Engineer: The target is the CRISPR-associated endoribonuclease Cas2 from the TACK group: MPGCIMYVIVAFDVSEENVRGRLRRFLRSLGLSMVNRSVYAGVGGQNIAEEIREKVREIVGERDSVFIILVQEHEYLRATICTNMDCKKIEEISYDIV

The starting binder is a nanobody: EVQLLESGGGEVQPGGSLRLSCAASGFTFSSYYMSWYRQAPGKQREWVSTISNHGFTVYAESVKGRFTISRDNAKNTLYLQMSSLRAEDTAVYYCAKLKNPLPIRNEGNVDYWGQGTLVTVKP

Where do they meet?

Analyst: Numbering each chain sequentially, not by an antibody scheme, the binder's CDR1 and CDR2 cover target L30, G31, V43 and I48. CDR3 reaches target Y7, S33, E73 and L77, and several binder residues, including framework W47, surround target I5. All structures and outcomes here are predictions, so experiments could show something different.

Engineer: Binder R105 in CDR3 lies against target I5 and forms a salt bridge with E73. What is the expected effect of R105->K?

Analyst: It is expected to diminish binding. The mutant has no reliable pose. Lysine keeps the charge, so arginine's longer reach or broad guanidinium group may matter.

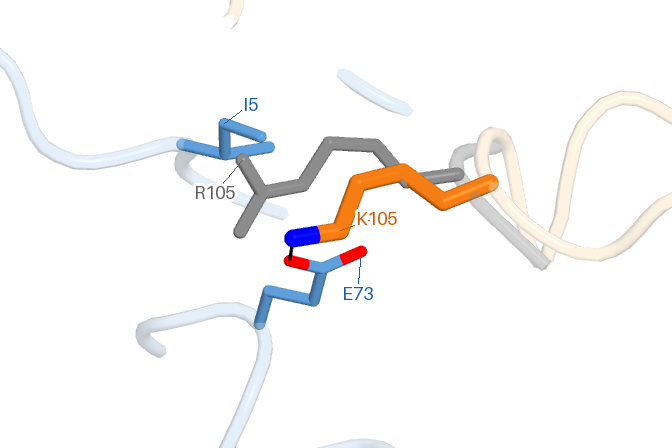
R105->K, with the old side chain gray, the new one orange, and target I5 and E73 blue. Dashes in these pictures mark polar contacts in a single prediction; a bond that most other predictions lack is treated as absent in the text.

Engineer: Binder V58 in CDR2 touches target I5, and N106 in CDR3 touches target Y95. Would V58->K + N106->S bind any differently?

Analyst: Yes, more weakly, by prediction. Its placement is uncertain. A charge beside hydrophobic I5 could be costly, but either mutation may be responsible.

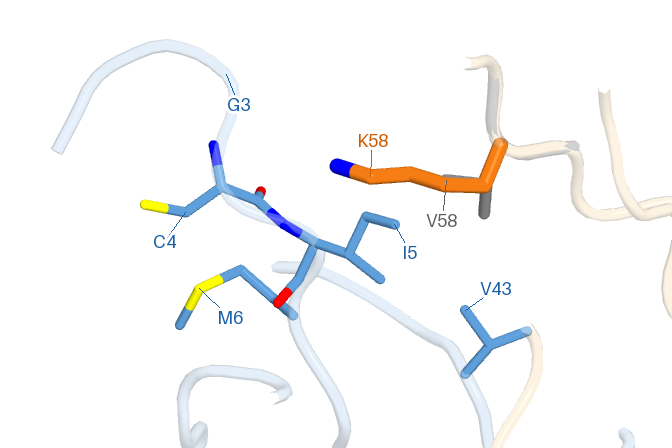
V58->K laid onto the earlier pose, near target G3, I5 and V43.

Engineer: Binder H54 in CDR2 rests on target S29 and L30, hydrogen bonding to the S29 backbone. True or false: H54->Q + R105->Y, which also replaces the arginine at target I5 and E73, costs binding.

Analyst: True, a loss is predicted. No dependable contacts emerge. Tyrosine cannot form the salt bridge, a plausible cause, though glutamine may contribute.

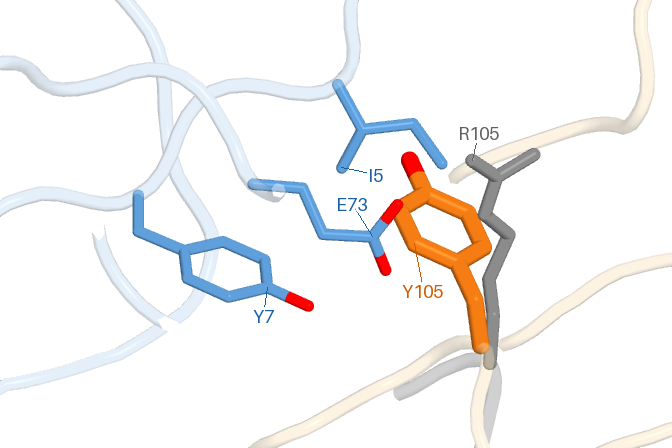
R105->Y laid onto the earlier pose, near target I5, Y7 and E73.

Engineer: Binder Y33 in CDR1 packs against target G31 and V43 and hydrogen bonds to their backbones, while K99 in CDR3 grazes target S94. Should Y33->L + K99->E be avoided?

Analyst: Yes, predicted binding drops, and the starting design remains the current lead. The pose is unresolved. Leucine lacks the bonding hydroxyl and glutamate reverses a charge, and their effects cannot be separated.

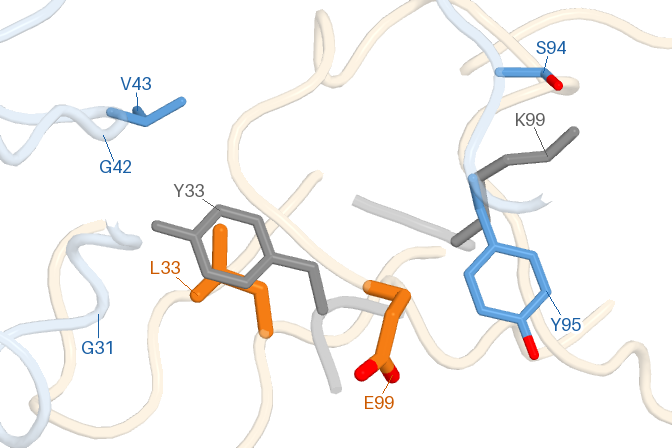
Y33->L + K99->E with target G31, V43, S94 and Y95.

Engineer: Binder P101 in CDR3 sits against target S33. What should P101->G do?

Analyst: It is expected to enhance binding, and this mutant becomes the current lead. Glycine makes no consistent contact here. Binder N53 gains a hydrogen bond to the target R28 backbone, and binder P103 reaches target E91. Meanwhile binder L102 leaves target V43 and Y76, and binder N106 leaves target Y95. Removing proline's rigid ring probably lets the loop resettle.

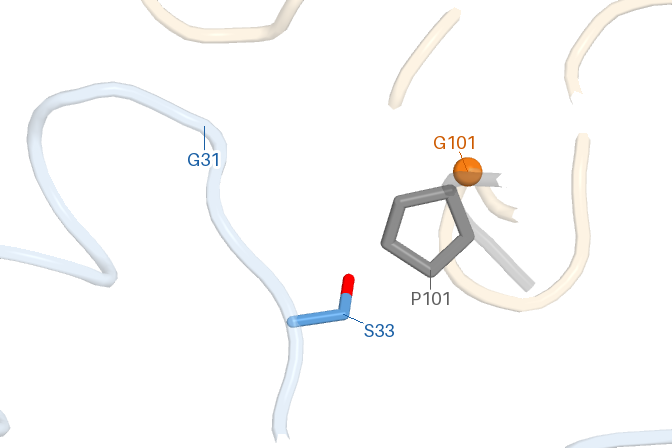
P101->G with target G31 and S33.

Engineer: Binder H54 now rests on target L30. Would H54->Y change binding?

Analyst: Yes, it is predicted to weaken it. There is no trustworthy pose to explain why, though the larger ring may fit poorly among its present neighbours.

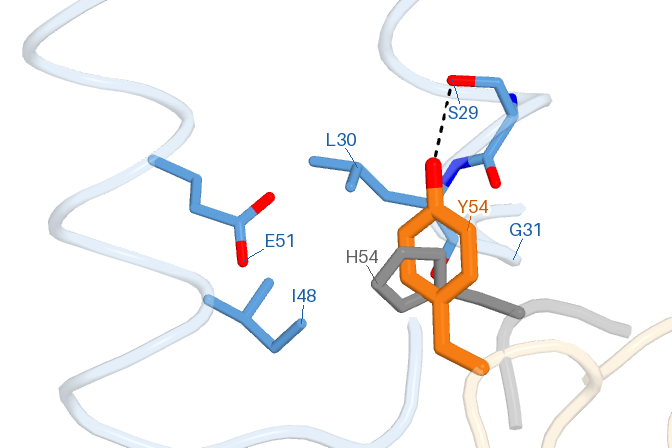
H54->Y with target S29, L30, I48 and E51.

Engineer: Binder K99 only brushes target S94, Y95 and I97. True or false: K99->W costs binding.

Analyst: True, and the predicted loss is large. The mutant cannot be placed reliably, and such light contacts hardly explain the drop. There may be no room for a bulky indole, or the charge may matter.

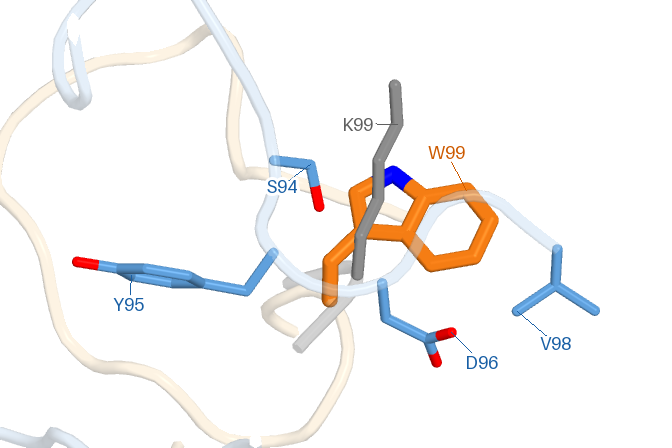
K99->W with target S94, Y95, D96 and V98.

Engineer: Binder F56 in CDR2 covers target V43, G44 and I48. Should F56->L be avoided?

Analyst: In this lead, yes, since modelled binding drops. Leucine keeps only the V43 contact, apparently leaving this hydrophobic patch less well covered.

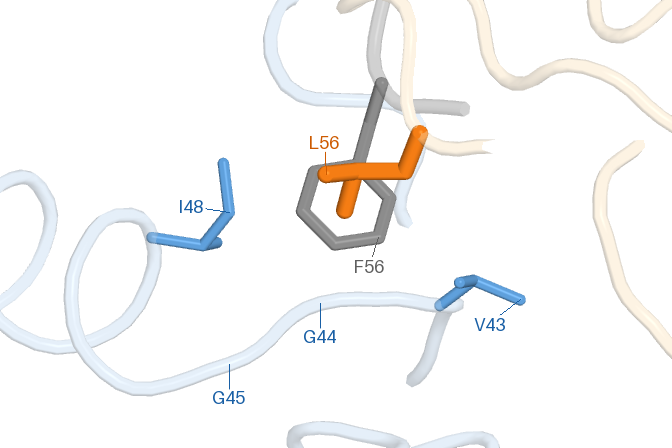
F56->L with target V43, G44, G45 and I48.

Engineer: With binder H54 on target L30 and binder F56 on that same patch, what is expected of H54->Y + F56->G?

Analyst: Diminished binding is expected, with no settled pose. Glycine offers no side chain to target V43 and I48, which probably hurts, but the tyrosine is also unfavorable alone.

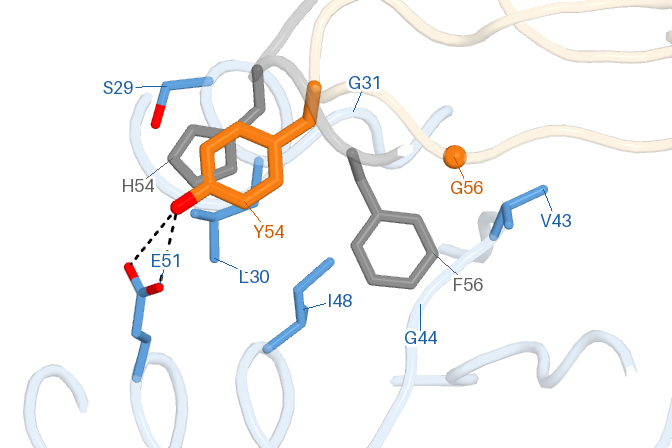
H54->Y + F56->G with target L30, V43, I48 and E51.

Engineer: Binder R105 still contacts target I5 and pairs with E73. Would R105->Y alone bind differently from the current lead?

Analyst: Yes, far more weakly in the prediction. Its contacts are uncertain. Since lysine also loses, the site seems to favor both arginine's charge and its shape.

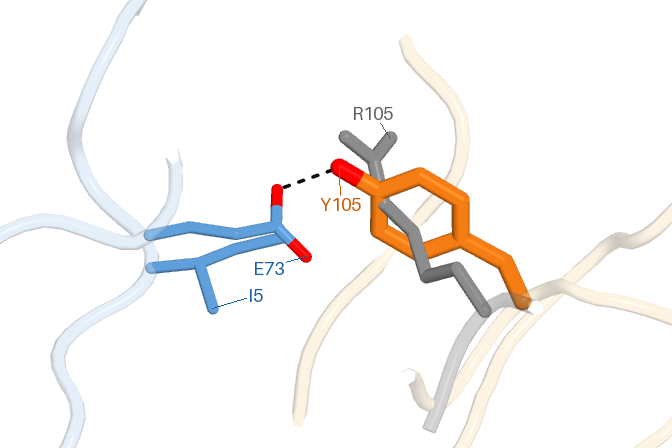
R105->Y with target I5 and E73.

Engineer: True or false: V58->Y, replacing the binder valine against target I5, costs binding.

Analyst: True, computed binding falls sharply, and no clear pose emerges. Together with the earlier lysine mutant, this suggests a tight space suited to a small hydrophobic side chain.

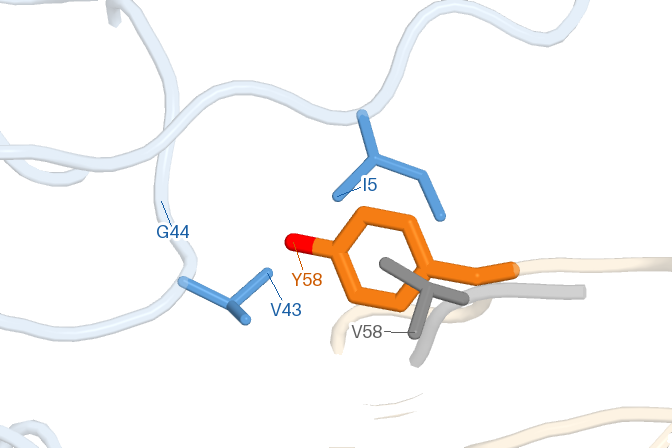
V58->Y with target I5, V43 and G44.

Engineer: In CDR3, binder G101 has no stable partner, and P103 lies against target L77 and E91. Should G101->P + P103->L be avoided?

Analyst: Yes, predicted binding drops steeply. The loop's position is unclear. Restoring proline may undo the earlier resettling, but this pair alone cannot assign blame.

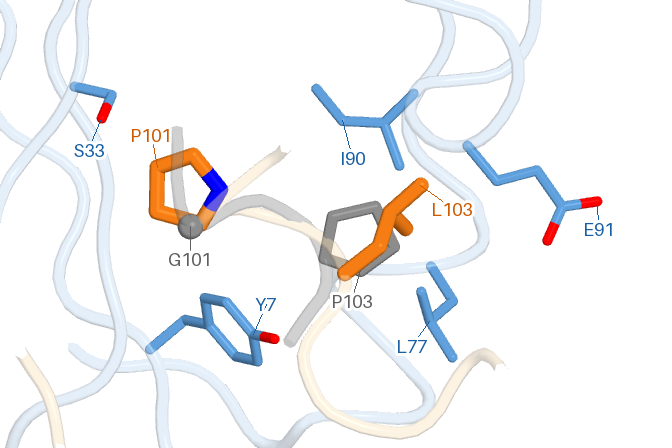
G101->P + P103->L with target S33, L77, I90 and E91.

Engineer: Binder N100 in CDR3 hydrogen bonds through its backbone to target S33. What is the expected effect of N100->Y?

Analyst: It is expected to reduce binding. No firm pose is available, and a backbone bond does not explain a side-chain preference. Asparagine may help shape the loop.

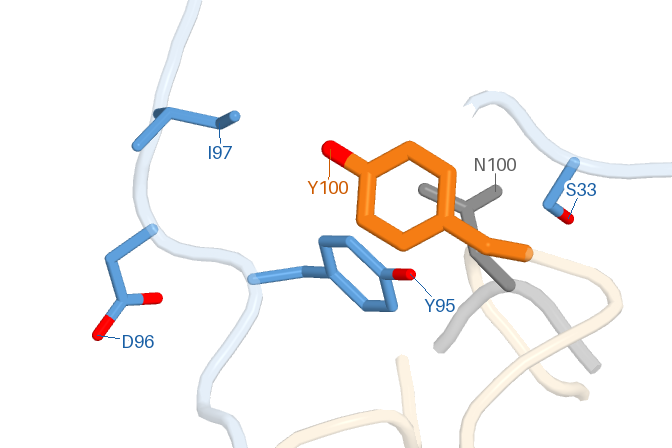
N100->Y with target S33, Y95, D96 and I97.

Engineer: Would P103->L alone, replacing the binder proline against target L77 and E91, make a difference?

Analyst: Yes, it is predicted to bind far more strongly, and it joins G101 in the current lead. Leucine keeps target E91 and trades L77 for I90, plausibly a better hydrophobic fit. The steeply weakened double mutant differs only by proline at 101, so leucine's benefit appears to need the flexible glycine nearby.

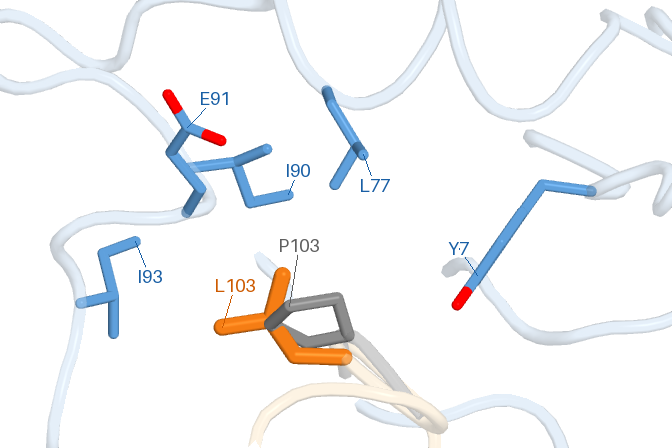
P103->L with target L77, I90, E91 and I93.

Engineer: Binder H54 touches target L30, and binder F56 now spans target V43, G44, G45 and I48. True or false: H54->Y + F56->V costs binding.

Analyst: False; it gains predicted binding, and both mutations enter the current lead. Y54 contacts target L30 and I48 and hydrogen bonds to E51, while V56 holds target V43 and I48. Valine may make room for tyrosine, unlike phenylalanine, while preserving packing, unlike glycine. However, valine never appears alone, and the binder now also carries L103.

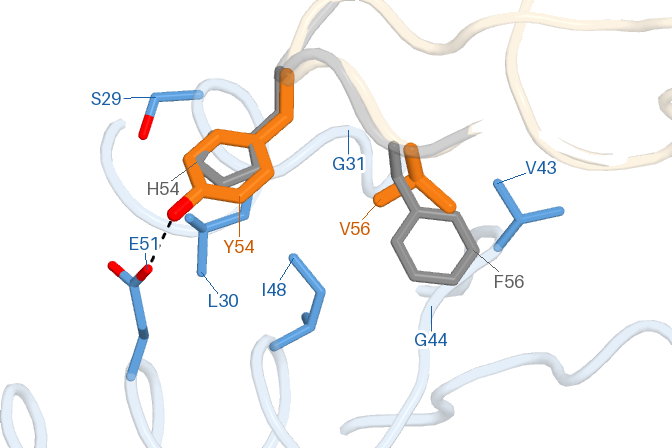
H54->Y + F56->V with target L30, V43, I48 and E51.

Engineer: Binder L102 in CDR3 nestles against target S33, A41 and I97, and its backbone hydrogen bonds to target Y76. Should L102->R be avoided?

Analyst: Yes, predicted binding drops, so leucine stays. Arginine keeps target Y76 and I97, reaches V35 and I93, and bonds to the M34 backbone, but leaves S33 and A41. The new contacts probably do not repay placing a charge in largely nonpolar surroundings.

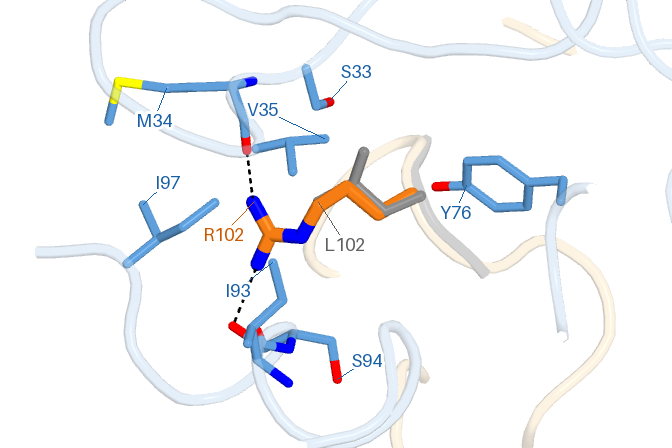
L102->R with target S33, M34, V35, Y76, I93 and I97.

Engineer: Which design is best overall?

Analyst: The one carrying H54->Y + F56->V + P101->G + P103->L, predicted to bind far better than the start, with a confidently modelled interface: EVQLLESGGGEVQPGGSLRLSCAASGFTFSSYYMSWYRQAPGKQREWVSTISNYGVTVYAESVKGRFTISRDNAKNTLYLQMSSLRAEDTAVYYCAKLKNGLLIRNEGNVDYWGQGTLVTVKP

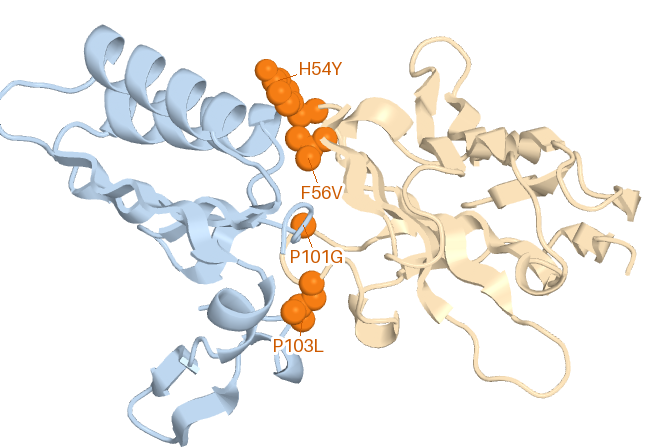
The final complex, with the target pale blue, the binder pale orange, and side chains that differ from the start as orange spheres.

Engineer: What does this target want from a binder?

Analyst: The predictions favor hydrophobic packing held by a few polar anchors. Binder Y33 bonds to the backbones of target G31 and V43, and binder N53 to that of target R28. Tyrosine at binder 54, paired with valine at 56, covers target L30, V43 and I48 and reaches E51. Compact V58 and framework W47 sit on target I5.

In CDR3, they favor glycine at 101, whose backbone bonds to target S33 in the final design, leucine at 102 against target A41 and I97, and leucine at 103 against target I90. The binder's I104 backbone bonds to target Y7, and arginine at 105 pairs with target E73.

They disfavor large aromatics at binder 58, 99, 100 and 105, lysine at 105, proline at 101 and arginine at 102. Neighbouring positions are best judged together, since the same side chain at 54 or 103 can help or hurt depending on what surrounds it.